Scientist: How does a small protein hold on to an exposed strand edge, where backbone groups need hydrogen-bond partners and greasy side chains lie close to charged ones? The target is a late embryogenesis abundant protein from Fibrobacterota, or possibly one domain of it.

The target sequence: MKTEIAAICDAATDQGGKLNMLGVFDYIEANLPVVIPRCSIVFRIRYARSEIGKHQLRVTLENPFDDKEIFPPIETSVVFAPFPPAMDSAAVNLILNLNRFRVEKSGKYLLHLRIDEIVVDVTLPLYVRDLLPHEPDPKIS

The starting 65-residue minibinder: MEQTLEELEEELVELVEEGDDPETKERMREIAAKMKQVAEDNGQELVINFDPDGPIVVLIASKRQ

Structure prediction before any mutation:
């Protein structure tokens, strides 16, 4: 089992197994705190015929300052579907739409996808920069 | 079919922001059921994660190759 695509983007769709991605990015530059109305996390996973069936997914995003996850882990199962005998592998598209994603602090965030705990373990960095950095208890006028 | 997954997802997000009263929660369940049906019609699996401390997350996975 192997990751072909891993990205954070403005939007993504799956059209009959064709993956569309719009605005792939790895950093946010904003006045913090900011609420991102919507973005998408995308994985395309290549799997073998022996890997057809149910798999356990775990997706997390880690905070750079206290090693705490920004949101509770997303844990679910997904089914990797059968594919024609002529193929020796297939791919599944996994799209996670994050709505109302609140970012409070600048730094490097780490997005993790784990499948069956250790079979897939993918990390993506997300860099966040505050356009108006503040002292530890600032007043803004 | 009039509503896309994107339109349904937007409506769901607005409902979560309105509150936790029983009528709003029932409307949210209705929208989530519609989203799952649209995903099924598209050959997709859909999971919705609601957490008060995090973003509203909609996972879409291909069921077909």
């Amino acid at each position: 089992m192997k990751t072909e695509i891993a990205a954070i983007c403005d939007a993504a769709t799956d059209q009959g197994g064709k993956l569309n991605m719009l605005g792939v990015f790895d950093y946010i530059e904003a006045n913090l705190p900011v609420v991102i109305p919507r973005c998408s996390i995308v994985f395309r996973i290549r799997y073998a015929r022996s890997e057809i069936g149910k798999h356990q997914l775990r997706v997390t995003l880690e905070n750079p300052f206290d090693d705490k996850e920004i949101f509770p882990p997303i844990e679910t199962s997904v089914v990797f579907a059968p594919f024609p005998p002529a193929m020796d592998s297939a791919a599944v598209n996994l799209i996670l739409n994050l709505n109302r994603f609140r970012v409070e602090k600048s730094g490097k965030y780490l997005l993790h996808l784990r499948i069956d705990e250790i079979v897939v373990d993918v990390t993506l960095p997300l860099y966040v920069r505050d356009l108006l950095p503040h002292e530890p208890d600032p007043k803004i006028s | 079919m009039e509503q896309t997954l994107e339109e349904l997802e937007e409506e769901l997000v607005e409902l979560v922001e309105e509150g936790d009263d029983p009528e709003t929660k029932e409307r949210m369940r209705e929208i989530a059921a519609k989203m799952k049906q649209v995903a099924e019609d598209n050959g997709q699996e859909l999971v919705i994660n609601f957490d008060p401390d995090g973003p509203i997350v909609v996972l879409i996975a291909s069921k077909r190759q």

Colleague: The binder lays its second strand along that edge, pairing with the backbone of target N93, I95, N97 and N99, while its first helix offers glutamates to target R38 and R100. All structures and outcomes here are computed rather than measured, reflecting how a prediction rates each interface.

Scientist: Before I order a binder with I56V/V57P, do those mutations hurt binding?

Colleague: Yes, predicted binding suffers badly. In the starting design, binder I56 pairs with target N99, and V57 rests against target I74, L96 and L98. The mutant cannot be placed reliably. Proline lacks a backbone NH and fits strands poorly, so it may disrupt the pairing.

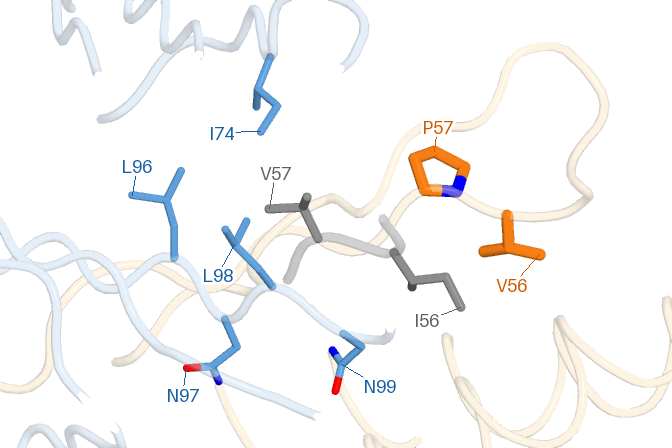
V57P and I56V laid onto the earlier pose, with old side chains gray, new ones orange, and target residues including I74, L96 and N99 blue. Each close-up shows one of several predicted models, with close polar atoms joined by dashes; the text follows the consensus of the predictions, so the two can differ.

Scientist: Does V47L/P55E help or hurt?

Colleague: It is predicted to hurt greatly. Binder V47 only grazes target T76, whereas P55 sits against target F71 and F101. No dependable arrangement emerges for the mutant, but putting a charge beside those aromatic rings is a plausible cost.

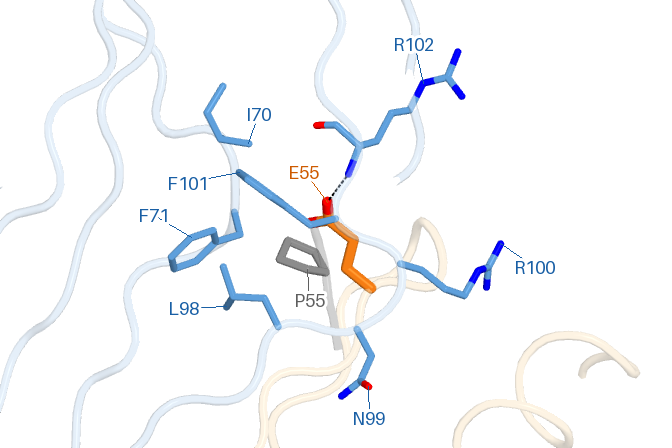
P55E with target F71 and F101.

Scientist: Does E17D/L59Y raise, lower or preserve binding?

Colleague: It lowers predicted binding. The shorter acid at binder position 17 loses the salt bridge to target R100. On the second strand, tyrosine keeps leucine's contact with target L96 and adds target L57, T76 and L94. Either the lost bridge or an awkward fit for the ring could be responsible.

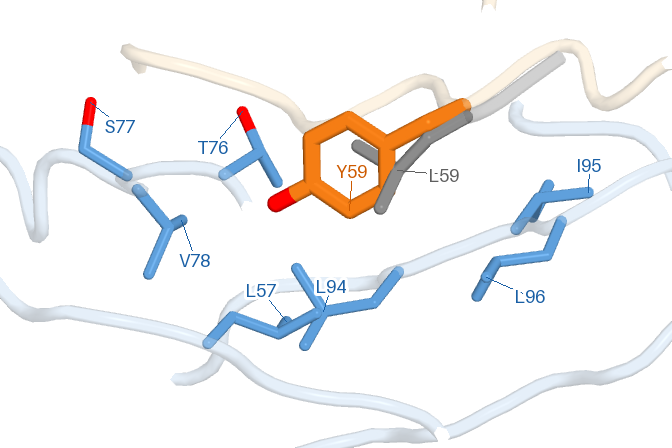
L59Y with target L57, T76, L94 and L96.

Scientist: In deciding what to keep, should I expect D53Q/P55Y/Q65N to bind worse than the start?

Colleague: Yes, it is predicted to be worse, and the binder shifts. Y55 trades proline's contacts with target F71 and F101 for pairing with target N99. Loop residue Q53 makes only glancing contacts, and N65 loses a hydrogen bond to target A91. The first helix also loses packing, so the cost may be spread out.

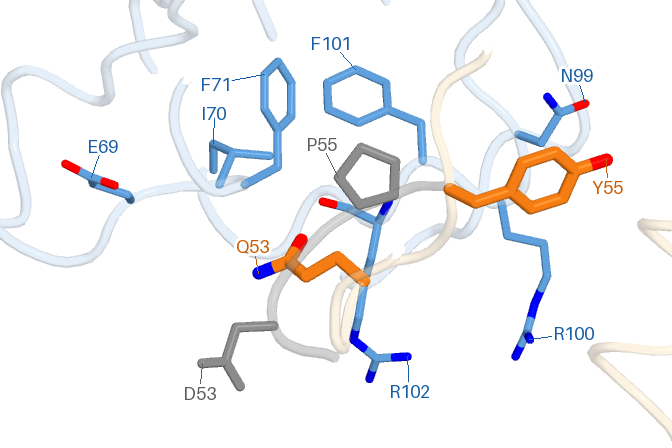
P55Y and D53Q with target F71, N99 and F101.

Scientist: Before I56V/V57L/A61I goes on the order sheet, does it hurt?

Colleague: No, it is predicted to help, and all three mutations carry forward. Binder V56 retains the pairing with target N99. Binder L57 reaches target F71 in place of L96, keeping I74 and L98. I61 settles against target V78 and L94, which alanine hardly reaches. Fuller coverage of this greasy surface probably helps, though no single mutation can take the credit.

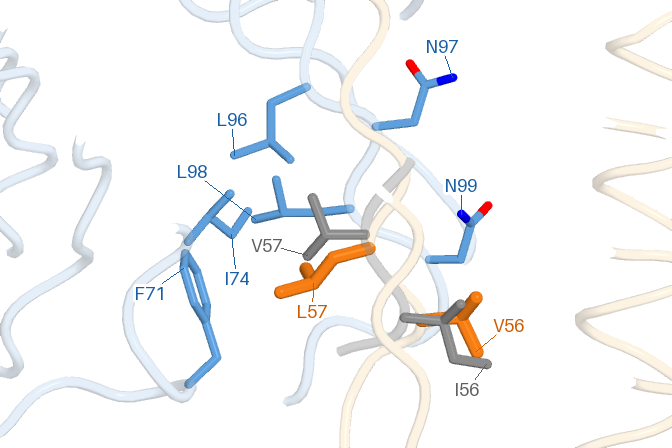
V57L and I56V with target F71, I74, L98 and N99.

Scientist: On that background, does L59W/R64N help or hurt?

Colleague: It hurts predicted binding severely. Tryptophan spreads beyond target L96 to target L57, V59, T76 and L94, but binder V47 loses its packing against T76. In the tail, N64 gives up most of arginine's contact with target A91. The large ring may crowd its neighbours.

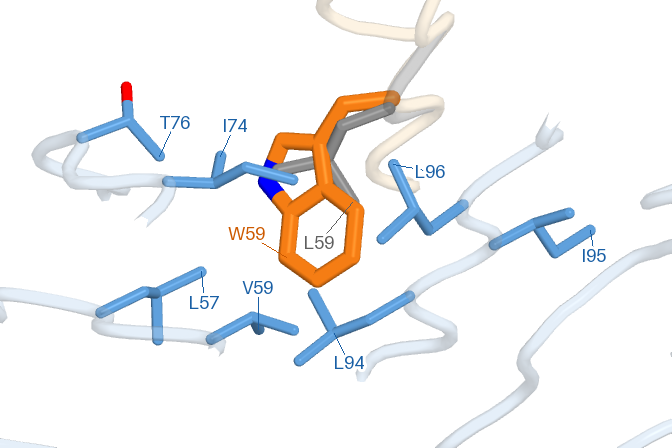
L59W with target L57, V59, T76 and L96.

Scientist: Is binding raised, lowered or preserved by E9Y/N49P/Q65M?

Colleague: Sharply lowered, in the prediction. Binder E9 forms a salt bridge with target R38 and hydrogen bonds with target N97 and N99; tyrosine merely leans on N97. Binder E10 picks up the arginine, while P49 and M65 meet target I74 and A91, respectively. These gains apparently cannot offset the lost network or a proline in the first strand.

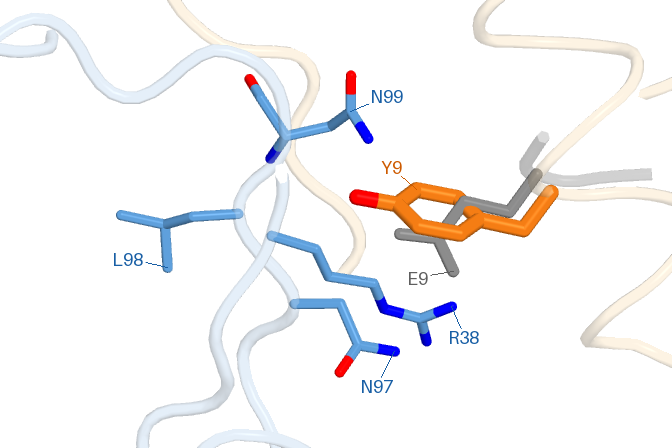
E9Y with target R38, N97 and N99.

Scientist: Should V58A/Q65F bind worse than the best design so far?

Colleague: Yes, it is expected to be worse. Binder A58 still pairs with target N97, and F65 gives a previously unengaged tail end contacts with target F83 and P84. The contacts don't explain the decline, although alanine generally favors strands less than valine does.

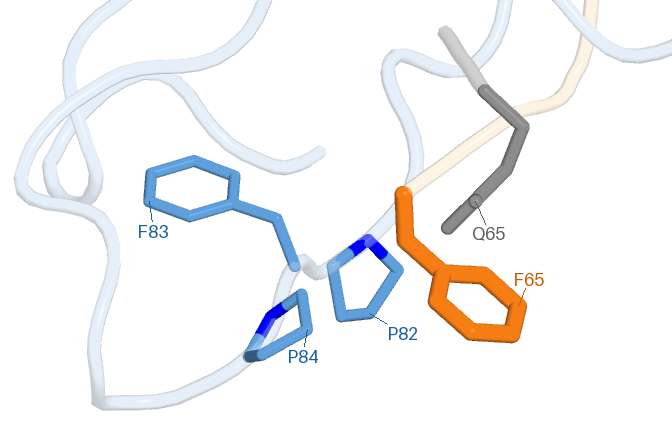
Q65F with target P82, F83 and P84, the old binder laid onto the new pose.

Scientist: Before I order E9H/Q44N, does it cost any binding?

Colleague: Yes, the predicted loss is large. Binder H9 keeps a hydrogen bond to target N99 but loses the one to N97 and the salt bridge to R38. Loop position 44 only brushes target D14 either way, making the missing carboxylate the likelier cause.

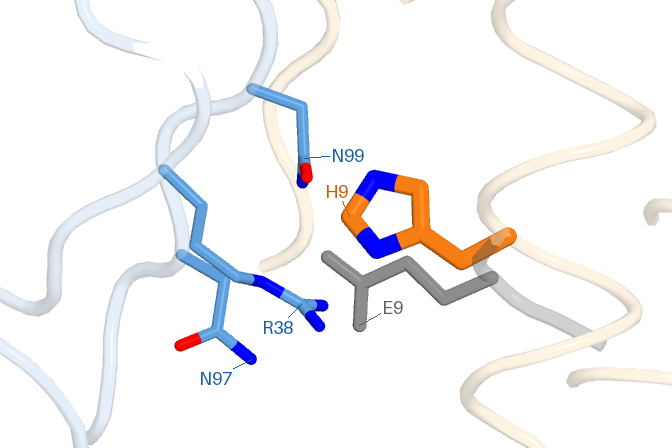
E9H with target R38, N97 and N99.

Scientist: Does E17S/V56A/R64L help or hurt?

Colleague: It hurts modelled binding a great deal. Binder S17 lets go of target R100, and L64 has less contact than arginine with target A91. A56 preserves the backbone bonds to target N99 but may make the strand less stable. Several costs could be adding up.

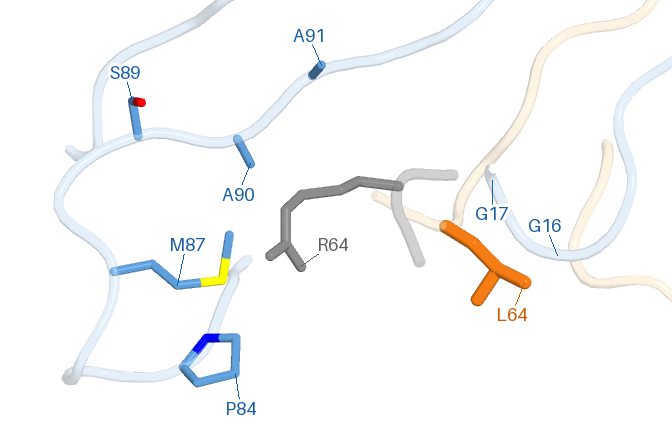
R64L with target G17, A90 and A91.

Scientist: Does E9D/P52W/L57R raise, lower or preserve binding?

Colleague: It lowers predicted binding drastically, leaving no trustworthy placement. Binder L57 normally nestles among target F71, I74 and L98, probably a poor home for arginine's charge. The mutant also shortens the acid that reaches target R38 and replaces a loop proline near target R100, so the cause is uncertain.

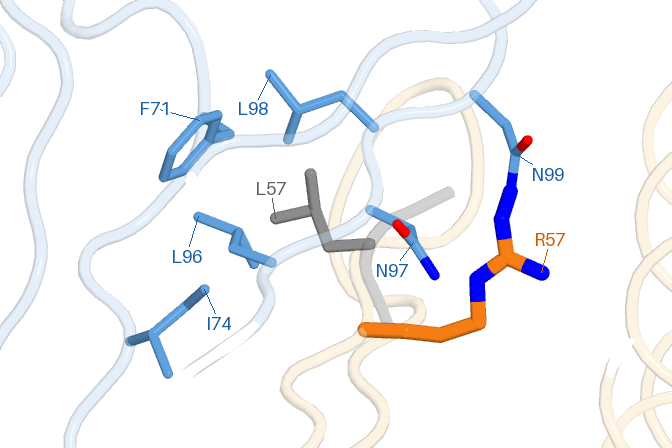
L57R with target F71, I74 and L98.

Scientist: Would E9T/P55W bind worse than the design we are keeping?

Colleague: Yes, far worse by prediction. Binder W55 contacts target F71, as proline does, without gaining another partner. T9 only skims target N99, and seems too short, as well as lacking the charge, to replace glutamate's polar network.

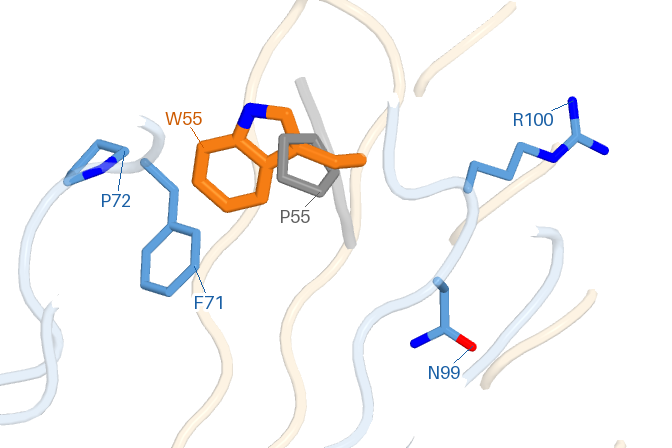
P55W with target F71 and P72.

Scientist: If I order V16L/E17G/V56S, does binding suffer?

Colleague: Yes, it is expected to suffer heavily. Binder L16, like valine, hardly reaches target R100, and G17 loses the salt bridge there. S56 keeps the strand pairing with target N99 but drops another hydrogen bond to it. Glycine in a helix and serine in a strand may also loosen the fold.

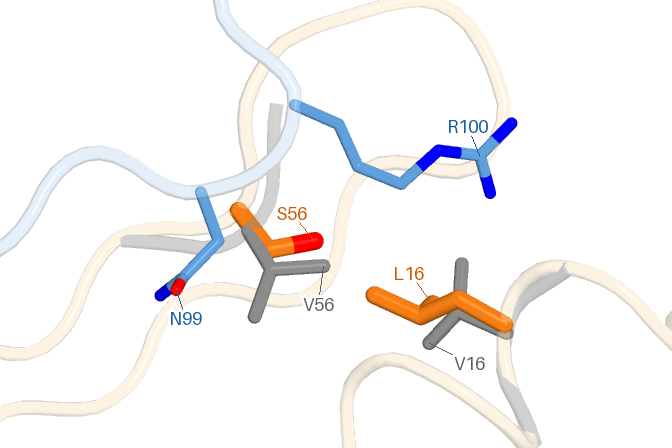
V56S and V16L with target N99 and R100.

Scientist: And E17D/P55R, help or hurt?

Colleague: It is predicted to hurt markedly, even though binder D17 keeps the bridge to target R100. R55 leaves proline's place against target F71 and lies against that same arginine. Exchanging a nonpolar contact for neighbouring positive charges is probably unfavorable.

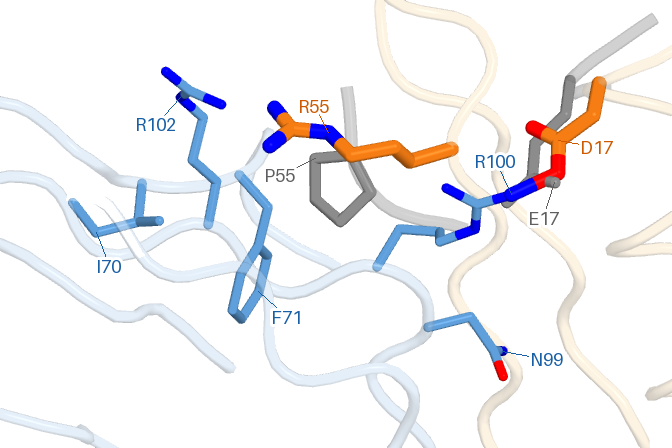
P55R and E17D with target F71 and R100.

Scientist: Does K63P/R64P raise, lower or preserve binding?

Colleague: It raises predicted binding, and both prolines are kept. Binder position 63 still makes only light contact, while P64 rests on target Y47 and A90 in place of arginine's contact with A91. These residues lie beyond the paired strand, where prolines may stiffen the tail without costing backbone bonds.

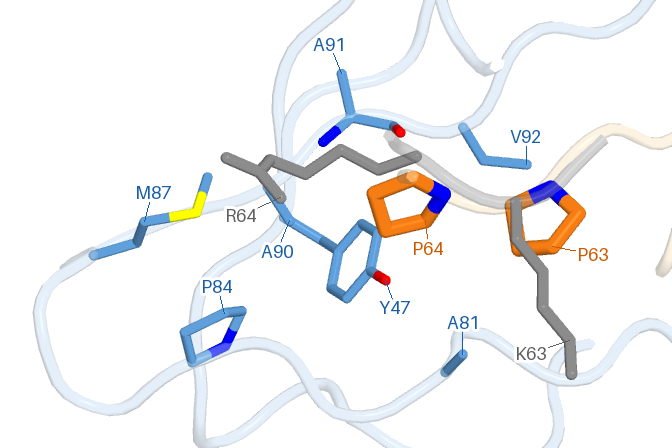
R64P and K63P with target Y47, A90 and A91.

Scientist: Should N49K/P55M bind worse than that design?

Colleague: No, it is predicted to bind better and becomes the best design so far. Binder M55 touches target F101 as well as F71, while position 49 stays peripheral. Binder D51 and L57 regain target P72 and L96, respectively, and the G54 backbone hydrogen-bonds to target R100. Flexible, nonpolar methionine plausibly suits the aromatic patch, though K49 may contribute.

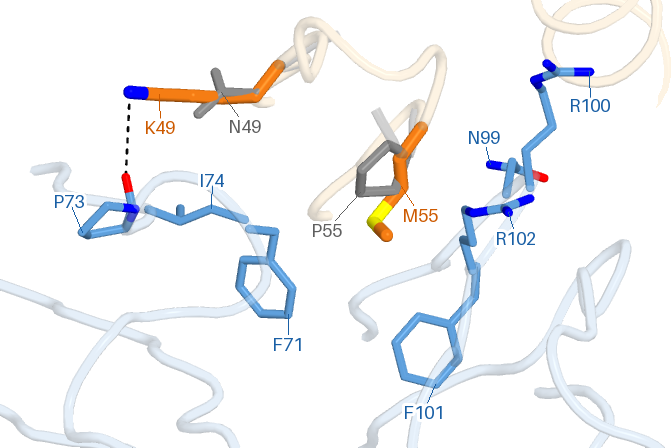
P55M and N49K with target F71, I74 and F101.

Scientist: Before I add E9K/I61L to the order, does it hurt?

Colleague: Yes, computed binding falls steeply. Binder L61 keeps isoleucine's contacts with target V78 and L94, but K9 puts a positive charge beside target R38, and P64 slips off target Y47. Binder E6 and E10 bridge to the arginine instead, apparently without making up for the charge reversal.

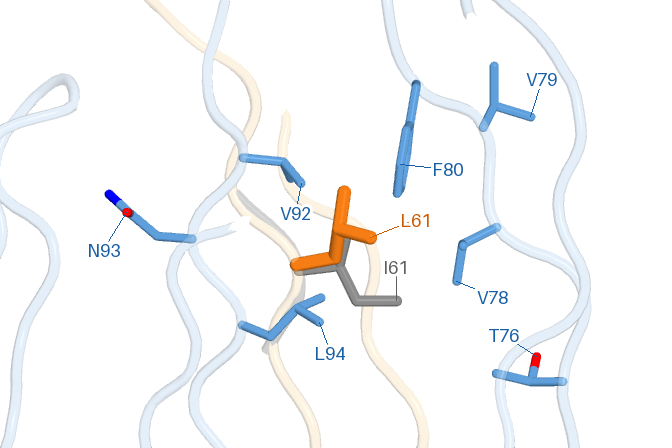
I61L with target V78 and L94.

Scientist: Does E17A/Q44K/D51E help or hurt?

Colleague: Neither, by prediction, so it is not kept. Binder A17 loses the bridge to target R100, while K44 turns a faint contact with target D14 into a salt bridge and a hydrogen bond. E51 still meets target P72. The changes may cancel, or both bridges may matter little.

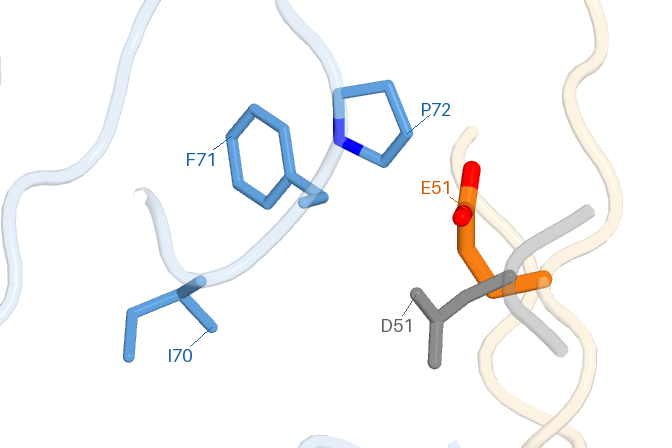
D51E with target F71 and P72.

Scientist: Does R29K/Q44K raise, lower or preserve binding?

Colleague: It roughly preserves predicted binding, and the best design so far stands. Binder position 29, on the second helix, has no lasting target contact either way. K44 again engages target D14, suggesting that this bridge adds little, perhaps because water competes for the charges.

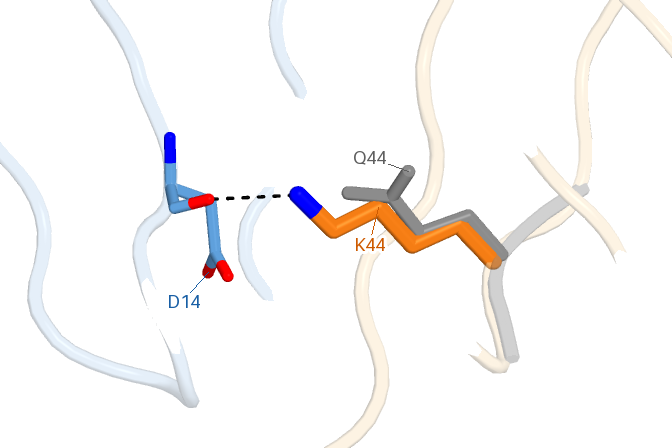
Q44K with target D14.

Scientist: Which design is best overall?

Colleague: The one carrying N49K/P55M/I56V/V57L/A61I/K63P/R64P. It is predicted to bind far better than the start, with a confidently modelled interface.

Its sequence: MEQTLEELEEELVELVEEGDDPETKERMREIAAKMKQVAEDNGQELVIKFDPDGMVLVLIISPPQ

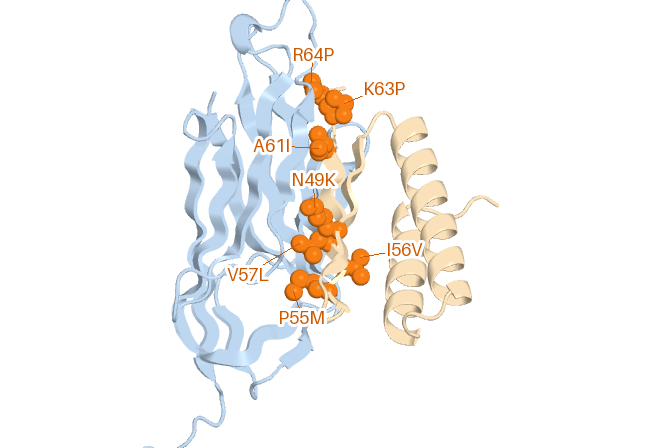
The final complex, with the target pale blue, the binder pale orange and side chains that differ from the start as orange spheres.

Scientist: So what does this target want from a binder?

Colleague: The predictions favor an intact strand, with binder V56, V58, I60 and S62 pairing with the target's edge. Alternating with them belong medium-sized nonpolar side chains: M55 for target F71 and F101, L57 and L59 for the patch around target I74 and L96, and I61 for target V78 and L94. Prolines suit the tail, where P64 meets target Y47 and A90.

They also favor glutamate at binder position 9, linking target R38, N97 and N99. Every mutant replacing it fares far worse, though each carries other mutations too. The case for binder E17 is weaker, since one mutant loses it without net cost. The predictions argue against proline, alanine or serine in the middle of the paired strand, charges at binder positions 55 and 57, and large aromatic rings at 55 and 59, even when a ring touches more of the target.